# Minibinder variants against a bacterial metallo-beta-lactamase domain-containing protein

Target sequence: MRVTVIGCSGSYPGPESSASCYLVEAELQGRTWRILLDLGSGALGSLQRHVDAGSIDGVFLSHLHADHCLDLCGYYVMRKYHPDGALPRIPVWGPADTAGRMARAYDLEEQPGMNEEFDFIPYGTTAIQIGPFTVTARRVVHPVTAYGLRIEADGRALAYSGDTGLCHGLDDTAREADLFLCEASFMEGAPNPPDLHLTGAEAGSTAQRARSRKLVLTHIPPWHDPERVRAEAEGEYDGPIVLAVPGQVHEV

Starting binder: MKAKDLSPEQLAEARANILQMVLASLYRGYGEEEIEEYVRIQSHESGFDLDDFRAIFLELYREVKAAQ

Here is the predicted structure of the unmutated complex.
Amino acid sequence: MRVTVIGCSGSYPGPESSASCYLVEAELQGRTWRILLDLGSGALGSLQRHVDAGSIDGVFLSHLHADHCLDLCGYYVMRKYHPDGALPRIPVWGPADTAGRMARAYDLEEQPGMNEEFDFIPYGTTAIQIGPFTVTARRVVHPVTAYGLRIEADGRALAYSGDTGLCHGLDDTAREADLFLCEASFMEGAPNPPDLHLTGAEAGSTAQRARSRKLVLTHIPPWHDPERVRAEAEGEYDGPIVLAVPGQVHEV
Amino acid sequence: MKAKDLSPEQLAEARANILQMVLASLYRGYGEEEIEEYVRIQSHESGFDLDDFRAIFLELYREVKAAQ
Repeated sequence: MRVTVIGCSGSYPGPESSASCYLVEAELQGRTWRILLDLGSGALGSLQRHVDAGSIDGVFLSHLHADHCLDLCGYYVMRKYHPDGALPRIPVWGPADTAGRMARAYDLEEQPGMNEEFDFIPYGTTAIQIGPFTVTARRVVHPVTAYGLRIEADGRALAYSGDTGLCHGLDDTAREADLFLCEASFMEGAPNPPDLHLTGAEAGSTAQRARSRKLVLTHIPPWHDPERVRAEAEGEYDGPIVLAVPGQVHEV
Repeated sequence: MKAKDLSPEQLAEARANILQMVLASLYRGYGEEEIEEYVRIQSHESGFDLDDFRAIFLELYREVKAAQ
């Protein structure tokens, strides 16, 4: 299983990166299966540098802030009005109100909204099977409904924090993950509101407590210095730490 | 946003999200004074009416404490 960083900028696109999107790929019976973790602002353009966007088998949204979902609007257009005819309907997992929110974002009537292009599926407590992937969503802490995601294939585990503060759901998502994609939007010592985001130190301490095998720091806002965020995590975590950059590929 | 204006399904989802905030406050070990400020911040960030948010939060907080 491999993950490609499509976009990793926190809150809004930066000059070097789109907002959140991660391409996860694994083989099953000679076929490459492709899923996305988030599809934030600008990420649809960046995704097309790596794969045919029509080759995506499913989308998993952590939450419905624009920097995690907004490019579903463009993706709706691409799938509905594809030059070779409308593309097949694909599943989109997310919070229960995803279909309605996306229809409003594109100024559509709620029915049909985007339901002809996407099969919107709310997260539950049951693990999701798609191709080689087993996907588990756990509620995390954020002002809006948000989920941490755990992706398992071929005996390997990828954890994705989404946006969250410190909580049990984050710890459970990260537990013994082979690779932990963790947000680090805040800096230590700033007047940070509680339970919105993590500092680099909090990301590092989470990886250490969870015994994750590799930490990838992501969702760093364009106005923060990524090296300072890494330094905070290095103070808390003994394992490998990497700063996410667009185009970066990790074997999980 | 007010609780009376939510459908039963919307209210259930709002309560599930507020429960995560209750659990996070206990994870952080917040005392009484910290909880009051936390409730004000999270009500604002959620766009939820403060009186409704506080009532739901304290109900869930008491339920979680009683189960421990």

All structures and all effects of sequence edits described here were inferred from computational predictions, and none was measured.

## Helix 2 and the loops at target Pro143 and Pro194

The starting binder was the first template. With tyrosine in place of Ile41 and threonine in place of Ser46, predicted affinity fell. Tyr41 extended the isoleucine's packing against target Pro194 to Pro193, while Thr46 rested on target Pro143 without the serine's hydrogen bond to its backbone. Binder Gln42 also lost its hydrogen bond to the Pro194 backbone. Either edit could have been responsible.

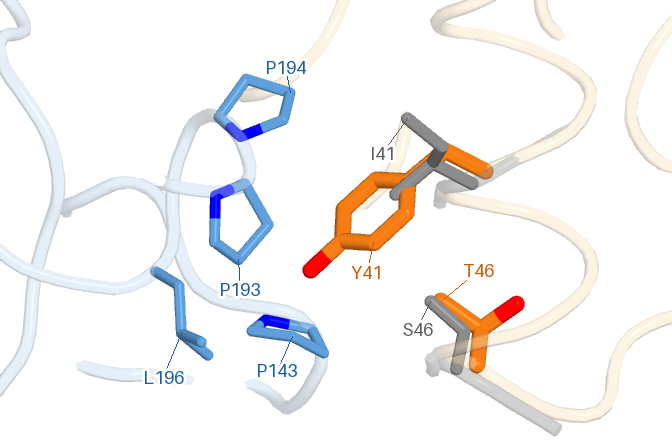
Tyrosine in place of Ile41 and threonine in place of Ser46 near target Pro143, Pro193, Pro194 and Leu196, with old side chains gray, new ones orange and target residues blue. In every panel, a dashed line is a polar contact in that particular model; the text follows the consensus of the predictions, so the two can differ.

Methionine in place of Ser46 raised predicted affinity, and this variant became the template. The hydrogen bond to the backbone of target Pro143 disappeared, and the methionine only grazed that residue. That bond was evidently dispensable, but the contacts did not explain the gain.

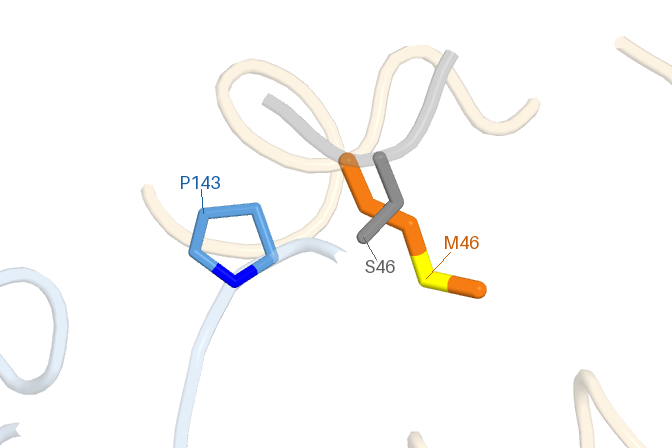
Methionine in place of Ser46 beside target Pro143.

Computed binding went down with tryptophan in place of Ala16 and asparagine in place of Gln42. On helix 1, the tryptophan lay against target Arg139, which the alanine had scarcely reached. On helix 2, the shorter amide traded a hydrogen bond to the backbone of target Pro194 for one to Asp195. Neither edit was kept.

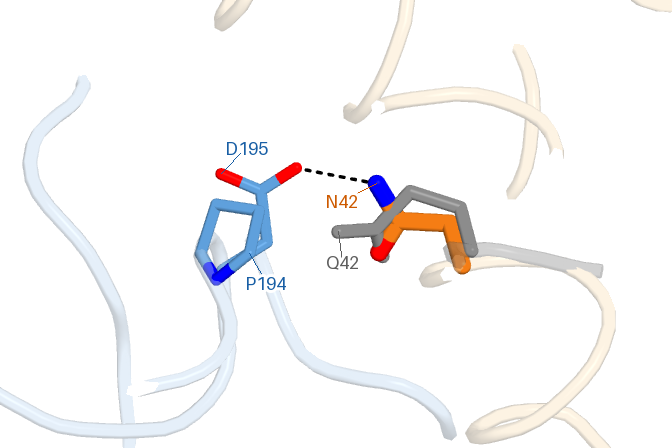
Asparagine in place of Gln42 beside target Pro194 and Asp195.

## Helix 1 near target Arg139

Isoleucine in place of Ala16 was predicted to be damaging. Like the tryptophan, it turned a marginal contact with target Arg139 into packing. Adding hydrophobic bulk beside this charged residue apparently brought no benefit, and the template kept its alanine.

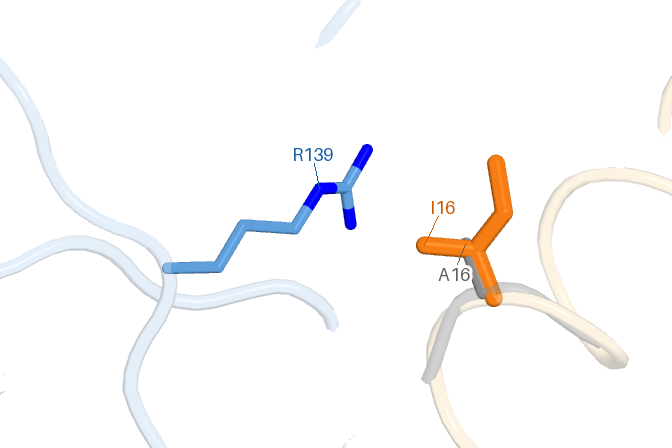
Isoleucine in place of Ala16 next to target Arg139.

With serine in place of Asn17, predicted affinity fell sharply. The asparagine had hydrogen-bonded to the backbone of target Pro143 and packed against Val144, whereas the serine merely brushed Arg139 and Thr145. Serine can also form hydrogen bonds, but it was probably too short to anchor the helix to this loop.

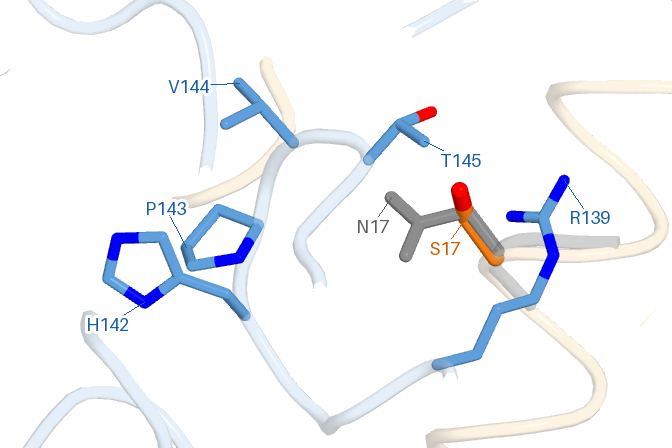
Serine in place of Asn17 near target Arg139 and the loop from His142 to Thr145.

## Both helices around target Pro143

Methionine in place of Gln42 was predicted to be advantageous and was carried into the template. The glutamine's hydrogen bond to the backbone of target Pro194 gave way to packing against Pro143, Pro194, Asp195 and Leu196. A flexible, nonpolar chain seemed to suit this largely hydrophobic patch, where it could touch both target loops at once.

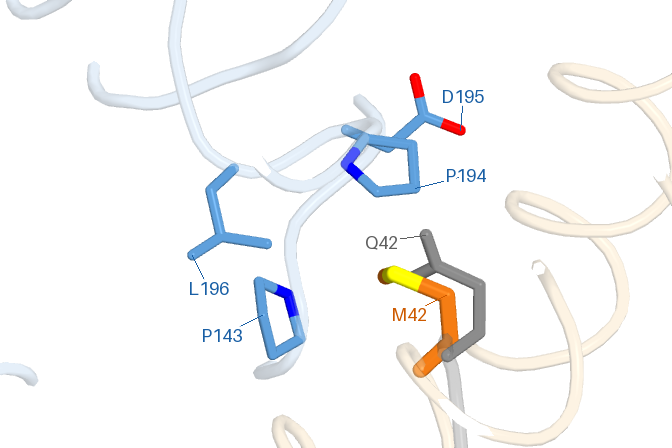
Methionine in place of Gln42 among target Pro143, Pro194, Asp195 and Leu196.

A variant with leucine in place of Asn17 and methionine in place of Ile41 lowered computed binding. Leu17 packed against target Pro143 and Val144 but had no side-chain donor to preserve the backbone hydrogen bond. Met41 added target Pro193 to the existing contact with Pro194. The missing bond was a plausible cause, given the serine result, although neither edit was tested alone.

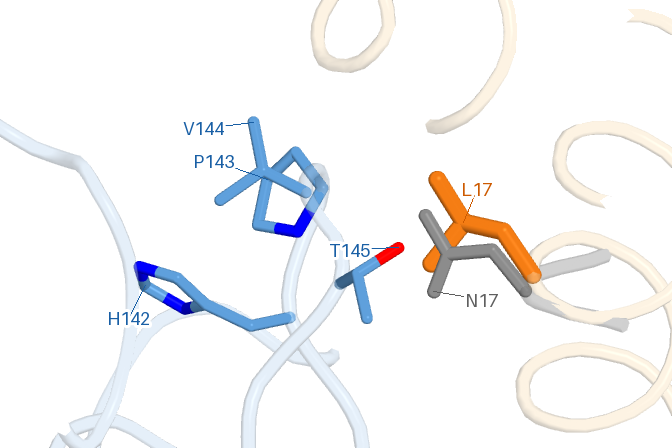
Leucine in place of Asn17 against target His142, Pro143, Val144 and Thr145.

Predicted affinity also fell for glutamine in place of Glu13 together with phenylalanine in place of Glu45. Glu13 had formed a salt bridge with target Arg139 and had both hydrogen-bonded to and packed against Thr145. The neutral glutamine made only glancing contact with these and with target Ala96. Phe45 retained the packing against target Pro143 and Leu196 and reached Pro193 as well. The decline could not be assigned to either position, and the template was unchanged.

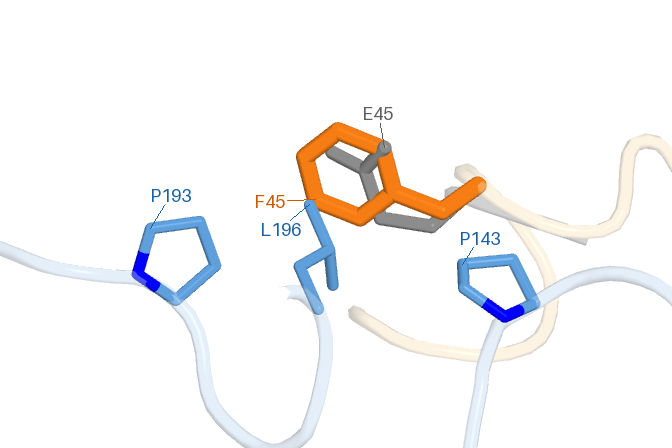
Phenylalanine in place of Glu45 near target Pro143, Pro193 and Leu196.

## Along the face of helix 1

Computed binding went down steeply with leucine in place of Gln20. Both side chains packed against target Arg139, so the contacts alone did not account for the loss. A polar amide may be a better neighbour for the charged arginine than a branched hydrocarbon.

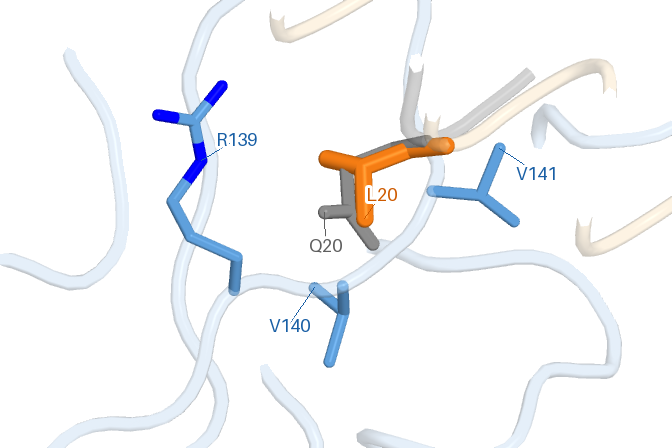
Leucine in place of Gln20 beside target Arg139, Val140 and Val141.

Threonine in place of Glu13, combined with glutamate in place of Ala16, was predicted to be tolerated, leaving computed binding about level and the template as it was. Thr13 gave up the salt bridge to target Arg139 and kept only faint contact with Thr145. Glu16, like the alanine, hardly touched Arg139. Meanwhile binder Asn17 switched its hydrogen bonding from the target Pro143 backbone to Arg139 and Thr145. That rearrangement, or the new negative charge near the arginine, may have compensated for the lost salt bridge.

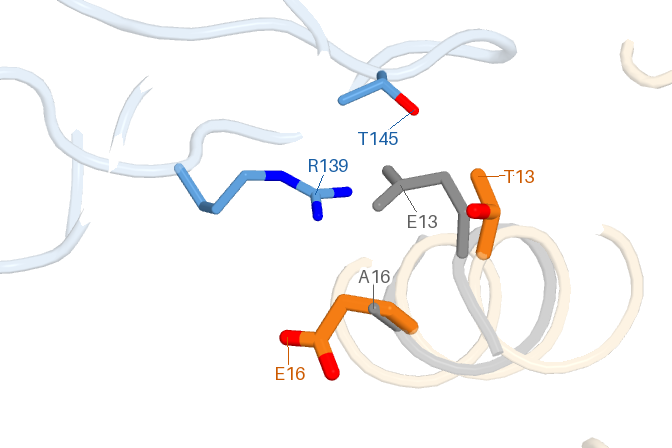
Threonine in place of Glu13 and glutamate in place of Ala16 near target Arg139 and Thr145.

Asparagine in place of Ala24 and alanine in place of Tyr27 were together predicted to be severely damaging. The tyrosine had packed against target Leu166, Cys167, His168 and Asp171 and hydrogen-bonded to Asp171 and Arg209, while Ala27 made no lasting contact. Asn24 exchanged packing against target Val141 for a hydrogen bond to Asp195. The binder also shifted on the target: its Glu13 and Gln20 lost their interactions with Arg139, and Asn17 left the Pro143 backbone for Arg139 and Thr145. Removal of the aromatic anchor was a likely cause, though Asn24 may have contributed.

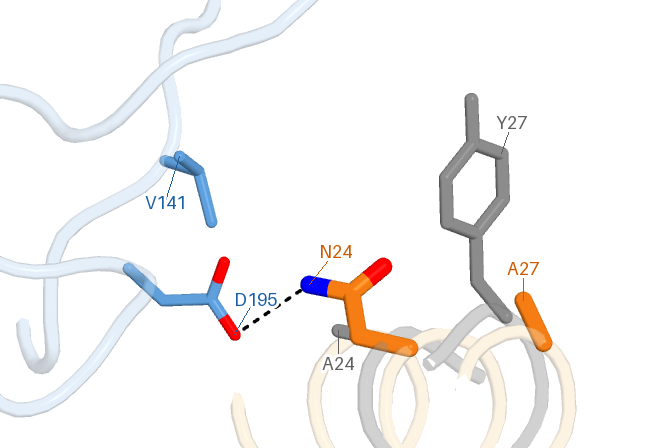
Alanine in place of Tyr27 and asparagine in place of Ala24, with target Val141 and Asp195 and the old binder laid onto the new pose.

## Around target Asp195

Phenylalanine in place of Met42 reduced predicted affinity. The ring still packed against target Pro143, Asp195 and Leu196 but lost Pro194. New packing elsewhere, of binder Asn17 against target Val144 and binder Arg28 against Asp195, did not make up the difference. The site appeared to need methionine's shape or flexibility as well as its hydrophobicity, and Met42 stayed.

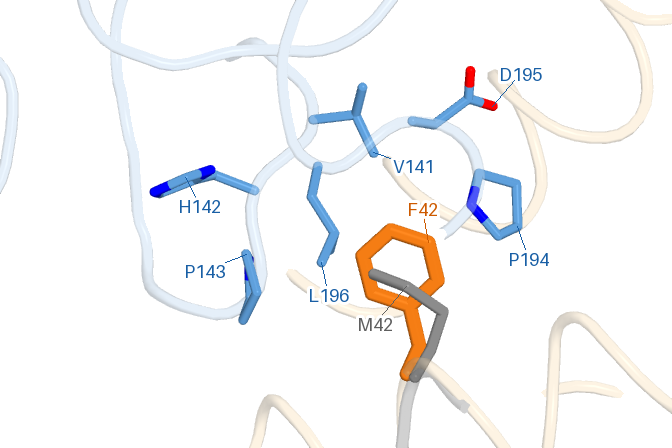
Phenylalanine in place of Met42 between target Val141 to Pro143 and Pro194 to Leu196.

With lysine in place of Arg28 and leucine in place of Glu45, computed binding went up, and both edits entered the template. The arginine had formed salt bridges with target Asp195 and Glu202, and the lysine kept only the one to Asp195. Leu45 packed against target Pro143 but lost the glutamate's contact with Leu196. The gain thus came despite lost contacts. Removing a charge from beside the nonpolar proline might have helped, but the contribution of each edit remained unknown.

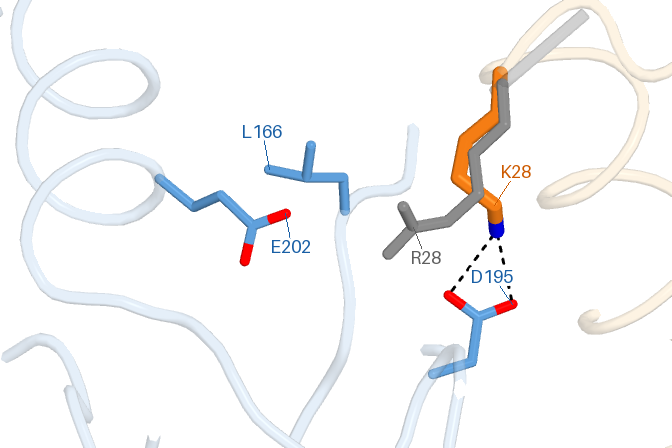
Lysine in place of Arg28 near target Leu166, Asp195 and Glu202.

Predicted affinity dropped heavily for glutamine in place of Ala24 with alanine in place of Leu45. Gln24 kept the contact with target Val141, added packing against Cys167 and Asp195, and hydrogen-bonded to Asp195 and the Leu166 backbone. However, binder Tyr27 lost its packing against Leu166 and Asp171, along with its hydrogen bond to Asp171. Ala45 still rested against target Pro143. The larger residue at position 24 may have crowded the tyrosine, although the smaller one at 45 could also have cost binding.

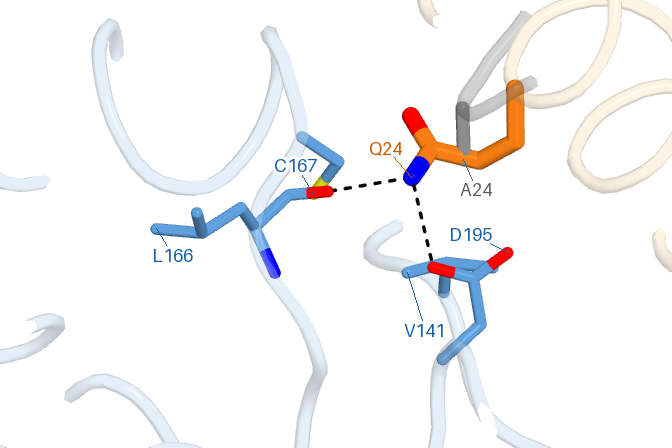
Glutamine in place of Ala24 among target Val141, Leu166, Cys167 and Asp195.

## The two helices and their connecting loop

Leucine in place of Asn17, this time paired with tyrosine in place of Ile41, sent computed binding far down. Leu17 again replaced the hydrogen bond to the target Pro143 backbone with packing against Pro143 and Val144, and Tyr41 again spanned target Pro193 and Pro194. Each edit had already appeared in a variant with lower predicted affinity, which suggested that the extra packing was a poor trade.

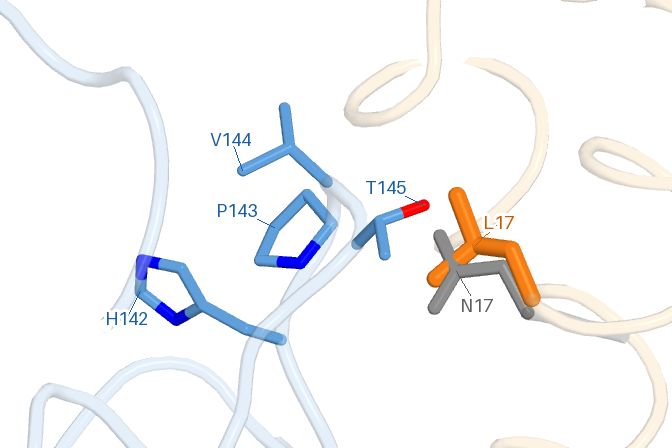
Leucine in place of Asn17 beside the target loop from His142 to Thr145.

The combination of valine in place of Glu13 and leucine in place of Gln20 was predicted to be highly damaging. Both original residues had engaged target Arg139, and Glu13 had also bound Thr145. The variant could not be placed reliably on the target, so its contacts were unknown. Leu20 had caused a large predicted loss alone, which left the effect of Val13 uncertain.

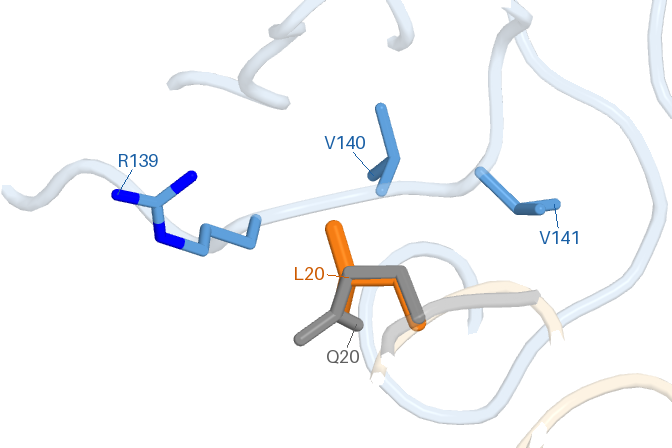
Leucine in place of Gln20 near target Arg139, Val140 and Val141, with the variant laid onto the template's pose.

Proline in place of Tyr30 caused a large fall in predicted affinity. This tyrosine, in the loop between the binder's helices, had only skimmed target Pro194, and the proline made no persistent contact. Nearby, binder Tyr27 lost its packing against target Asp171, while binder Lys28 gained packing against Leu166. Proline restricts the backbone and lacks an amide hydrogen, so it may have distorted the loop that helps position Tyr27.

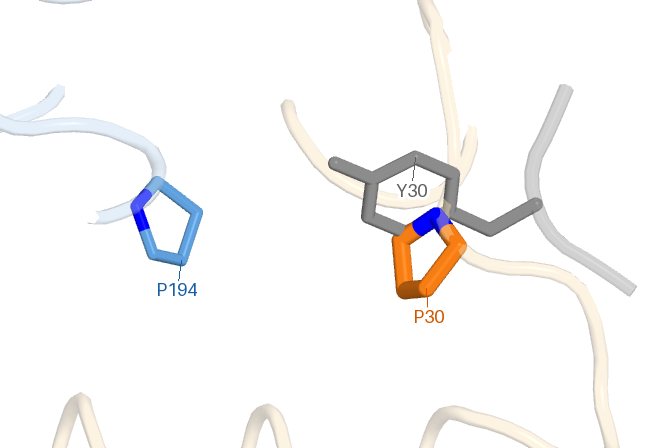
Proline in place of Tyr30 near target Pro194.

## What the target wants from a binder

The best design was the last template, which carried Lys28, Met42, Leu45 and Met46. Its predicted affinity was far above that of the starting binder, and its interface was modelled with confidence.

Final binder: MKAKDLSPEQLAEARANILQMVLASLYKGYGEEEIEEYVRIMSHLMGFDLDDFRAIFLELYREVKAAQ

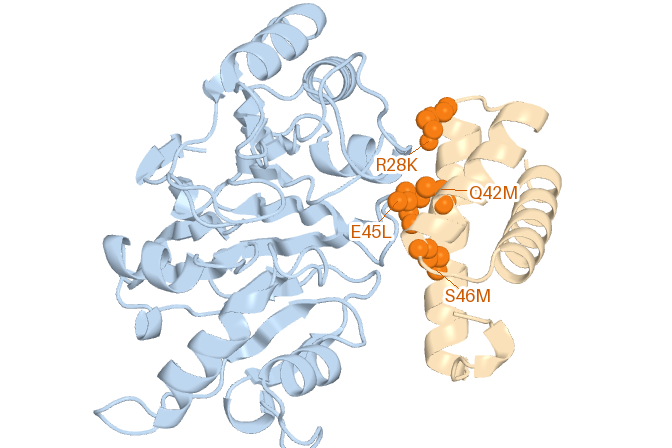
The final complex, with the target pale blue, the binder pale orange and the side chains that differ from the start as orange spheres.

On helix 1, the predictions favored polar residues facing target Arg139 and the adjoining loop, especially Asn17 for hydrogen bonding and Gln20 against the arginine. Glu13 supplied a salt bridge but was replaceable when Glu16 accompanied the change. Further along, the favored arrangement had Met21 on target Pro143, a small Ala24 on Val141, and Tyr27 providing both a ring against Leu166 to His168 and hydrogen bonds to Asp171 and Arg209. A positive residue at 28 paired with target Asp195.

On helix 2, the predictions favored nonpolar, nonaromatic side chains at 41, 42, 45 and 46, facing target Pro143 and Pro194, with the clearest evidence for Met42 and Met46. Tyr38, which was never varied, packed against Pro194 and hydrogen-bonded to Asp195.

The predictions argued against large hydrophobic residues at 16, serine at 17, leucine at 20, proline at 30 and phenylalanine at 42. Less directly, since the edits came in pairs, they also disfavored leucine at 17, larger residues at 24, removal of Tyr27, and aromatic rings at 41 or 45.